# A nanobody against the helix and strand of a nucleotidyl transferase domain

An asparagine stood out on the target's helix, its amide surrounded by side chains from the starting nanobody. Along the same helix lay a lysine, exposed leucines, a glycine and a serine, and beside it ran a strand with backbone groups available for hydrogen bonding. The target was a polymerase nucleotidyl transferase domain-containing protein from Bacteroidota, possibly a single domain of it. All structures and effects described here come from modelling and, though plausible, have not been checked by experiment.

Target sequence: MIEKSIILGLILKIANSINPDKIFLIGSYASGNANNDSDIDLLVIKETKEPKYKRSIEIQRLLIGTKLPVDVVVYTNEEFEKEKNKNYSFVNVAIQDAQLMYERK

Starting nanobody: QVQLQESGGGLVQAGGSLRLSCAASGSISSIDNSGWYRQAPGKQREFVAISVGSILDYAGSVKGRFTISRDNAKNTVYLQMNSLEPEDTAVYYCNVYDNLRGYWGQGTQVTVSA

Co-folded model of the target and the binder:
């Protein structure tokens, strides 16, 4: 299992590089059910005009040297609010146990 | 209101050493999660060092030469810079993460002459 301080260090690298609105820790690390095979799952809220399939590429490049199993998904605020209110959507389910880790303001 | 004040920059010859300080004041509750970044003229700001709890990490270009530390009693973050090279010339910025937010200092100039 990966220590919380290591996870926070990754989050701060992302935040300081791309200036997102928010970063949530989601999935098993957020719920406390992580094991040795678990990925670190991050939900990033950032305004962007990039199509969804391109949004995580720059973040993954930032994290290449860490060799940690990180999954990153990027939503705009509008997409996040819309999906959060859809029953059983990925965002709706993920946010239930999510931990807000970074907030720009 | 949070304030971060860097000091300790200046001009030094290659091979020399400097220690940067970053004193935190105002409504900050902790400096446990802090770091140093730098920006050379015409370049993007780049990562130098980070301290998150007991975990330390460094940019590859400074490993073995730079050491981040802190003194919680003084609310101060440090960067000890040894074996300085001209390529280390930059404005160095302190960063502190507290209460979900990141705070930045104004920066201190470090100039390393050949």
């Amino acid at each position: 299992m990966i220590e919380k301080s290591i996870i926070l260090g990754l989050i701060l690298k992302i935040a300081n590089s791309i200036n997102p609105d928010k970063i949530f820790l989601i999935g098993s690390y957020a719920s406390g059910n992580a094991n040795n095979d678990s990925d670190i799952d991050l939900l990033v809220i950032k305004e962007t005009k990039e199509p969804k399939y391109k949004r995580s590429i720059e973040i993954q490049r930032l994290l290449i040297g860490t060799k940690l199993p990180v999954d990153v998904v990027v939503y705009t605020n509008e997409e996040f609010e819309k999906e959060k209110n859809k029953n059983y959507s990925f965002v709706n389910v993920a946010i239930q146990d999510a931990q807000l880790m970074y907030e720009r303001k | 209101q949070v304030q971060l004040q860097e000091s300790g920059g200046g001009l030094v010859q290659a091979g020399g050493s400097l220690r940067l300080s970053c004193a935190a004041s105002g409504s900050i509750s902790s400096i446990d999660n802090s770091g140093w970044y730098r920006q050379a003229p015409g370049k993007q700001r780049e990562f130098v060092a980070i301290s998150v709890g007991s975990i330390l990490d460094y940019a590859g270009s400074v490993k073995g030469r730079f050491t981040i530390s802190r003194d919680n009693a003084k609310n101060t973050v440090y960067l000890q810079m040894n074996s300085l090279e001209p390529e280390d010339t930059a404005v160095y910025y302190c960063n502190v993460y507290d209460n979900l937010r990141g705070y930045w200092g104004q920066g201190t100039q470090v100039t390393v002459s050949a």

Residues are numbered sequentially along each chain, not by an antibody scheme. Mutations always refer to the binder. Each step was made on, and compared with, the template, meaning the best design up to that point.

## The CDR3 and CDR2 contacts

Step 1 combined L100→I and R101→L in CDR3 and came out behind in the prediction. Isoleucine kept the leucine's contacts with target L100 and M101 and its backbone hydrogen bond to target E103. L101 still lay against target E103 and K105, but lacked the arginine's salt bridge and hydrogen bond to E103. That lost polar pairing was a plausible cause, though neither mutation was tested alone.

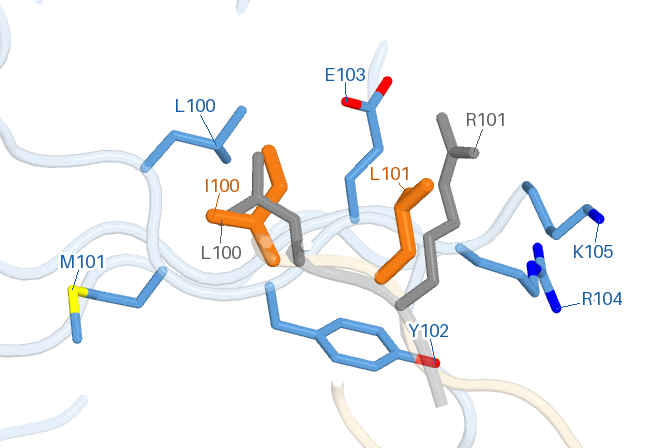
L100→I and R101→L beside target residues L100 to K105, with old side chains in gray, new ones in orange and target residues in blue. Dashes in these pictures mark polar contacts in a single prediction; only those that persist from model to model count as bonds in the text.

In step 2, V52→F in CDR2 and G102→H in CDR3 were predicted to destabilize the complex severely. V52 had rested against target S5 and L8, while G102 only grazed target Y102. The variant could not be placed reliably, so crowding of the helix by phenylalanine remained a guess.

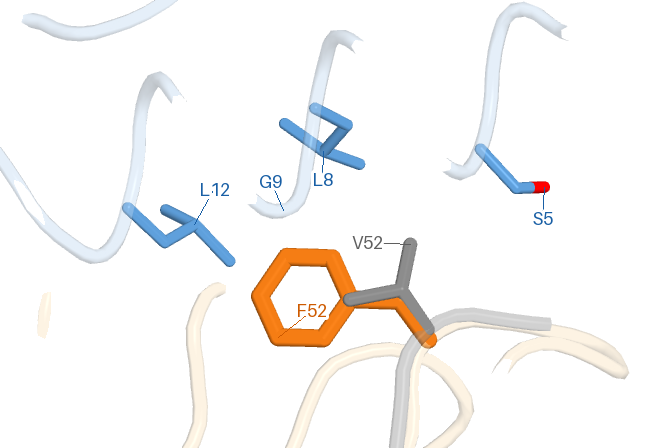
V52→F near target S5, L8, G9 and L12, with the variant superimposed on the template's pose.

The CDR2 pair G53→L and D57→G, in step 3, was expected to reduce affinity sharply. G53 had made no consistent target contact, but D57 had formed a salt bridge with target K13. No dependable binding mode emerged. Losing the charge pair could account for this, as could replacing a flexible loop glycine.

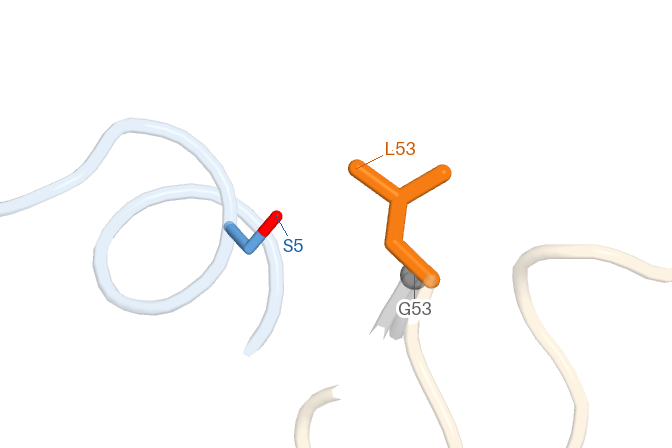
G53→L near target S5, overlaid on the template's pose.

Step 4, N33→R in CDR1 with L100→M in CDR3, fell far behind in the prediction. N33 had only brushed target L8, and binder L100 had sat against the target strand. Arginine is a long, charged neighbor for a leucine, but the variant's position was too uncertain to assign blame.

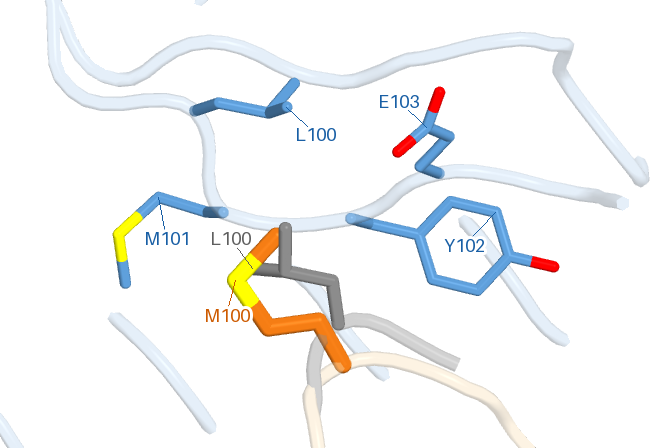
L100→M beside target L100, M101, Y102 and E103, shown in the template's pose.

Step 5 made R101→G alone and was predicted to destabilize the complex greatly. The arginine's salt bridge and hydrogen bond to target E103 and its contact with target K105 all depended on a side chain that glycine lacks. Glycine may also have loosened CDR3, and no reliable pose was found.

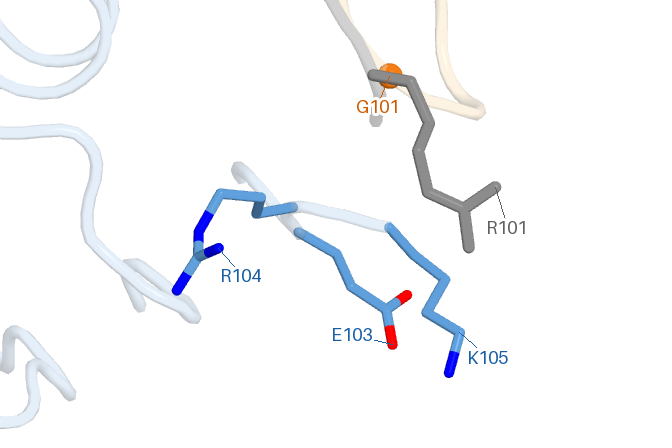
R101→G near target E103, R104 and K105, superimposed on the template's pose.

## The helix face and the neighboring strand

With I55→Y in CDR2, step 6 was predicted to stabilize the complex greatly. Isoleucine had reached only target S5, whereas tyrosine covered S5, I6 and G9, and binder V52 now met G9 too. A helical glycine leaves a shallow patch of exposed backbone, which probably suited a flat ring. This design became the template.

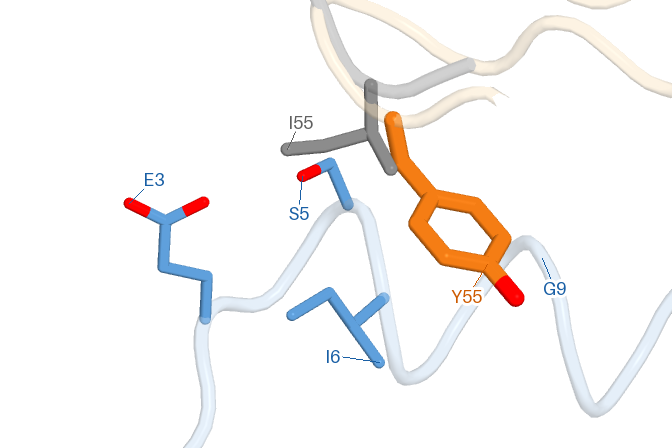
I55→Y against target E3, S5, I6 and G9.

N95→S, at the base of CDR3, was expected to reduce affinity in step 7. The asparagine had hydrogen-bonded to target N16, and the shorter serine hardly reached it. The bond was apparently given up with nothing gained in return.

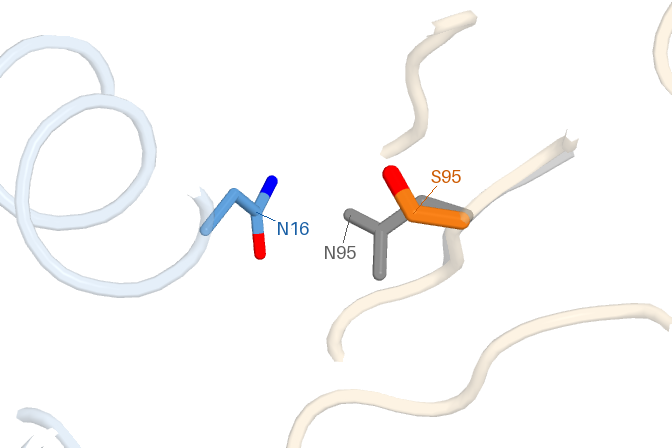
N95→S beside target N16.

Step 8 paired the reversion Y55→I with L100→W and came out far behind in the prediction. It removed the ring that had covered target S5, I6 and G9 and put a bulky indole where leucine had met the strand. The pose became uncertain. Since the starting design had docked with I55, tryptophan probably added a penalty of its own.

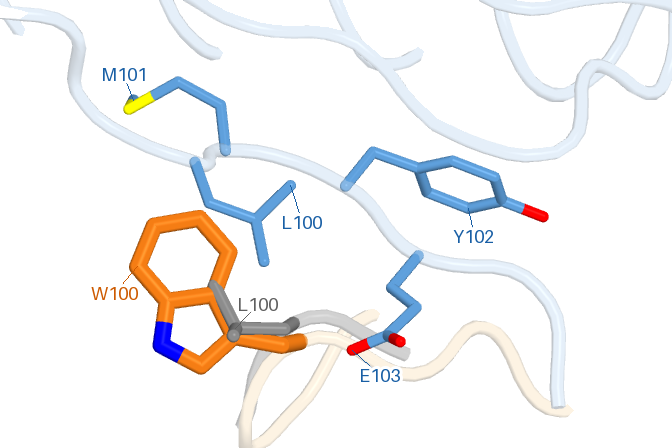
L100→W near target L100, M101, Y102 and E103, laid over the template's pose.

In step 9, V52→F and Y97→L were expected to reduce affinity steeply. In the template, V52 touched target S5, L8 and G9. Y97, in CDR3, spanned target L8, L12, M101 and Y102 and hydrogen-bonded to the M101 backbone. The variant had no trustworthy placement. Both designs carrying F52 had fared badly, but each had a second mutation.

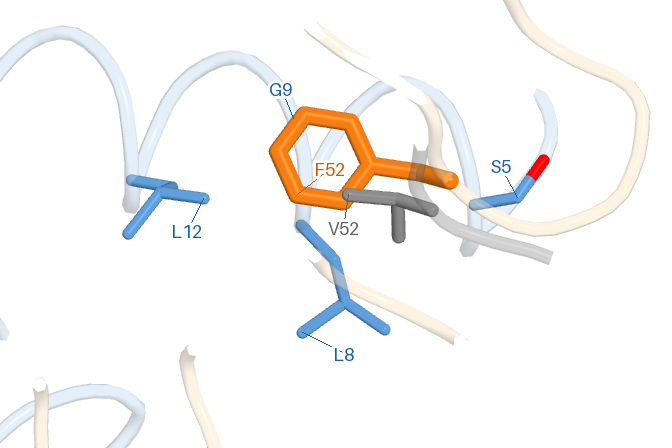
V52→F near target S5, L8, G9 and L12.

Step 10 made Y97→F by itself and was predicted to destabilize the complex. The ring still contacted target L8, L12 and Y102, but the contact and hydrogen bond with target M101 disappeared. As only the hydroxyl had been removed, that group appeared to be a useful tie to the strand.

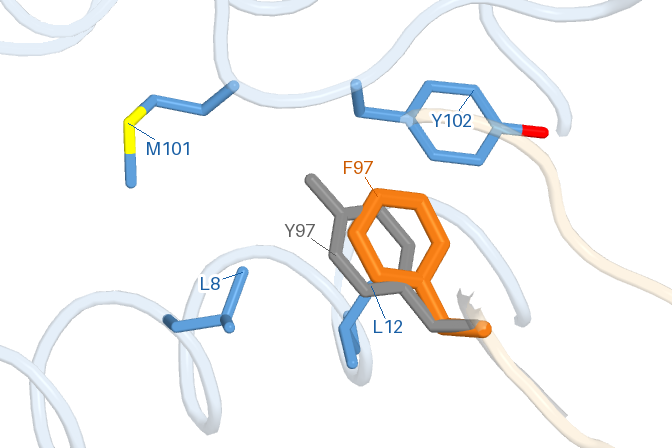
Y97→F among target L8, L12, M101 and Y102.

## Polar contacts along the helix and strand

Step 11, V52→T with R101→Q, came out ahead in the prediction. Threonine, shaped much like valine, stayed against target L8 and G9 and added hydrogen bonding to the backbone of S5 and G9. Binder N33 also settled against L8. Glutamine kept the contact with target K105 but gave up the salt bridge to E103, showing that this charge pair was dispensable here. The threonine hydroxyl was the likelier source of the gain, although it was not isolated. Both mutations entered the template.

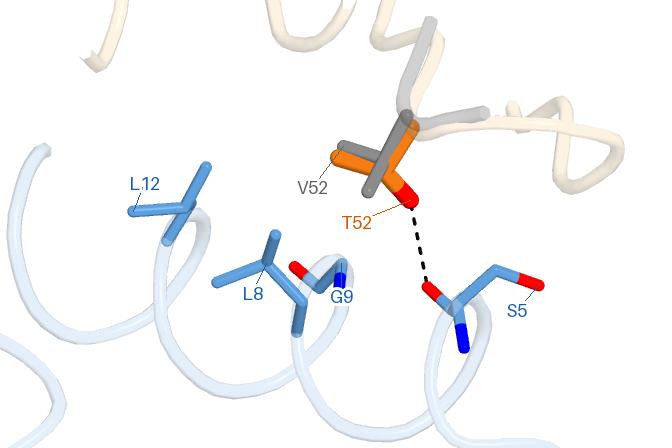
V52→T against target S5, L8, G9 and L12.

D57→T and L100→I, in step 12, were predicted to destabilize the complex markedly. I100 again preserved the leucine's strand contacts, while T57 lost the salt bridge to target K13 and found no lasting replacement. Binder I50 and Y55 lost touch with target G9, and T52 lost its hydrogen bond there. This suggested that the salt bridge helped seat CDR2 on the helix, though I100 may have contributed to the loss.

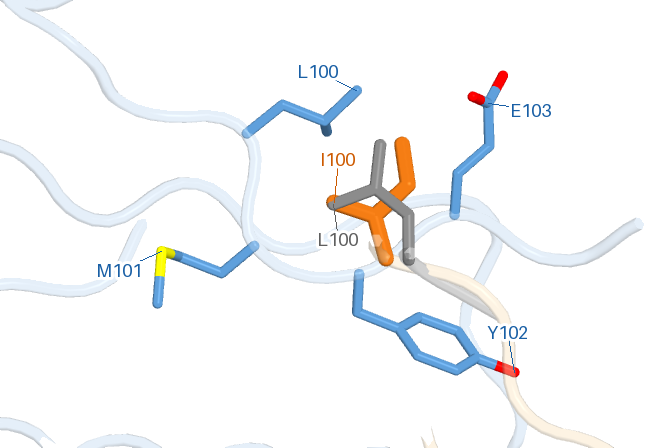
L100→I beside target L100, M101, Y102 and E103.

For step 13, N33→F and Q101→K were expected to reduce affinity greatly. N33 had lain against target L8, and Q101 against target K105. Phenylalanine may have been too large, and lysine may have been repelled by K105, although arginine had been accommodated there. Without a credible pose, the contacts could not settle the matter.

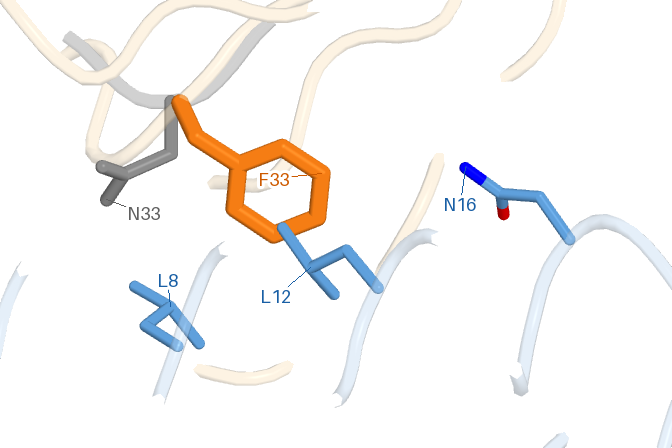
N33→F near target L8, L12 and N16, overlaid on the template's pose.

## The center of the site and target N16

The single mutation Y97→V put step 14 far behind in the prediction. Tyrosine had linked target L8 and L12 on the helix to M101 and Y102 on the strand, and with valine the binder no longer docked convincingly. Phenylalanine had preserved docking, so the ring's size and reach seemed to matter even more than the hydroxyl.

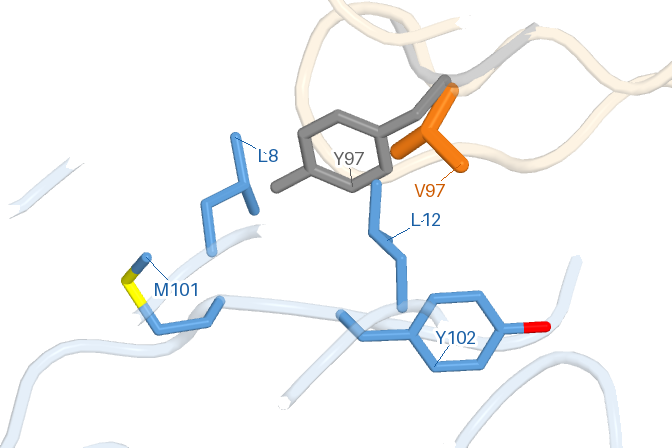
Y97→V among target L8, L12, M101 and Y102, shown in the template's pose.

Step 15 brought together S54→A in CDR2 and N95→Y, and was predicted to destabilize the complex severely. S54 had only skimmed target E3 and S5, while N95 had hydrogen-bonded to target N16. Tyrosine was the larger change and may have fitted poorly, but the model gave no firm placement from which to tell.

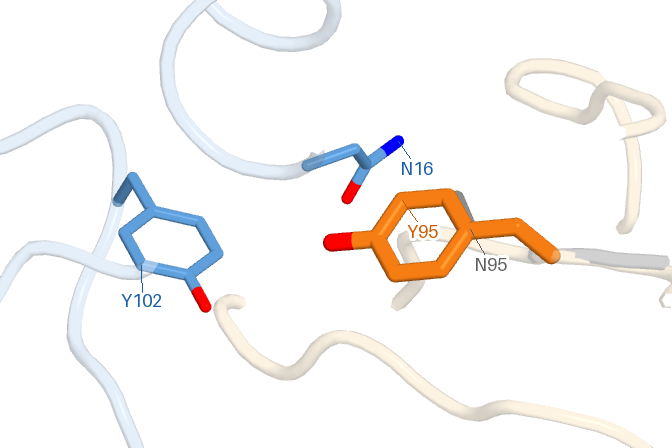
N95→Y near target N16 and Y102, superimposed on the template's pose.

In step 16, N95→G with the reversion Q101→R was expected to reduce affinity substantially. G95 made no steady contact with the target, and framework Y37 also lost its hydrogen bond to target N16. Arginine touched target K105, as glutamine had, without recovering the salt bridge to E103. Polar contacts had thus been lost with no visible compensation.

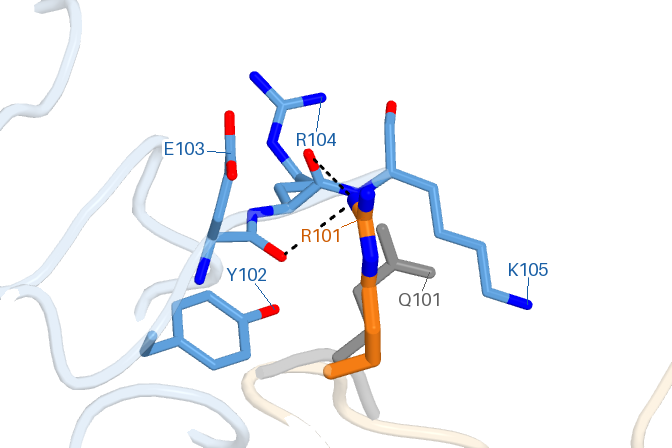
Q101→R near target Y102, E103, R104 and K105.

Step 17 combined N95→F and G102→I and was predicted to stabilize the complex. Where glycine had scarcely reached target Y102, isoleucine nestled against both Y102 and L12. F95 made only glancing contact with target L12 and N16. The hydrogen bonds from binder positions 95 and 37 to N16 were lost, as were T52's bond to target G9 and Y97's contact with target Y102. New hydrophobic burial, most visibly by I102, presumably outweighed these losses, but neither mutation was tested separately. This design became the template.

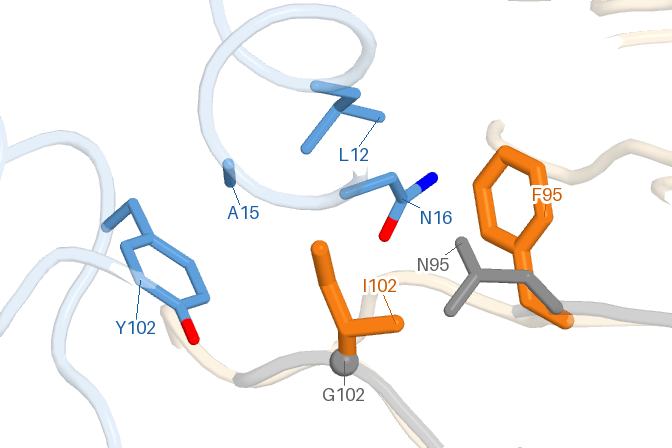
G102→I and N95→F among target L12, A15, N16 and Y102.

## The whole interface

The design from step 17 was the best overall. It carried V52→T, I55→Y, N95→F, R101→Q and G102→I, had a confidently modelled interface, and came out far ahead of the starting nanobody in the prediction.

Final nanobody: QVQLQESGGGLVQAGGSLRLSCAASGSISSIDNSGWYRQAPGKQREFVAISTGSYLDYAGSVKGRFTISRDNAKNTVYLQMNSLEPEDTAVYYCFVYDNLQIYWGQGTQVTVSA

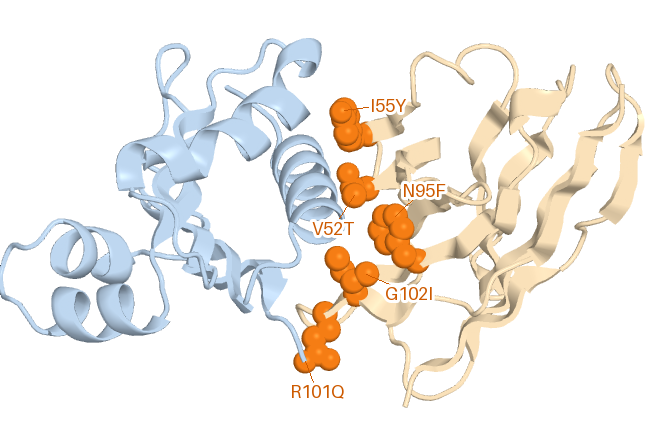
The final complex, with the target in pale blue, the binder in pale orange and side chains that differ from the start as orange spheres.

The predictions favored a binder that covered the hydrophobic surface between helix and strand. Tyrosine at binder position 97 was central, with its ring on target L8 and L12 and its hydroxyl at the M101 backbone. Binder I50 and I102 added nonpolar contact around target L12. On the helix, the favored arrangement was an aromatic residue at 55 over target S5, I6 and G9, a small hydroxyl-bearing residue at 52, and aspartate at 57 opposite target K13, which framework F47 also touched.

Along the strand, the predictions favored keeping binder L100, with its backbone bond to target E103, and a side chain such as glutamine at 101 against target K105. Framework Y37 and W104 flanked target N16. Hydrogen bonding to that asparagine from position 95 seemed worth keeping unless it was traded for better hydrophobic contact nearby.

The clearest things to avoid were glycine at 101, serine at 95, and losing either the ring or the hydroxyl at 97. Bulky residues at 33 and 52, replacements for L100 and removal of the acid at 57 were also disfavored, though only ever in combination with another mutation.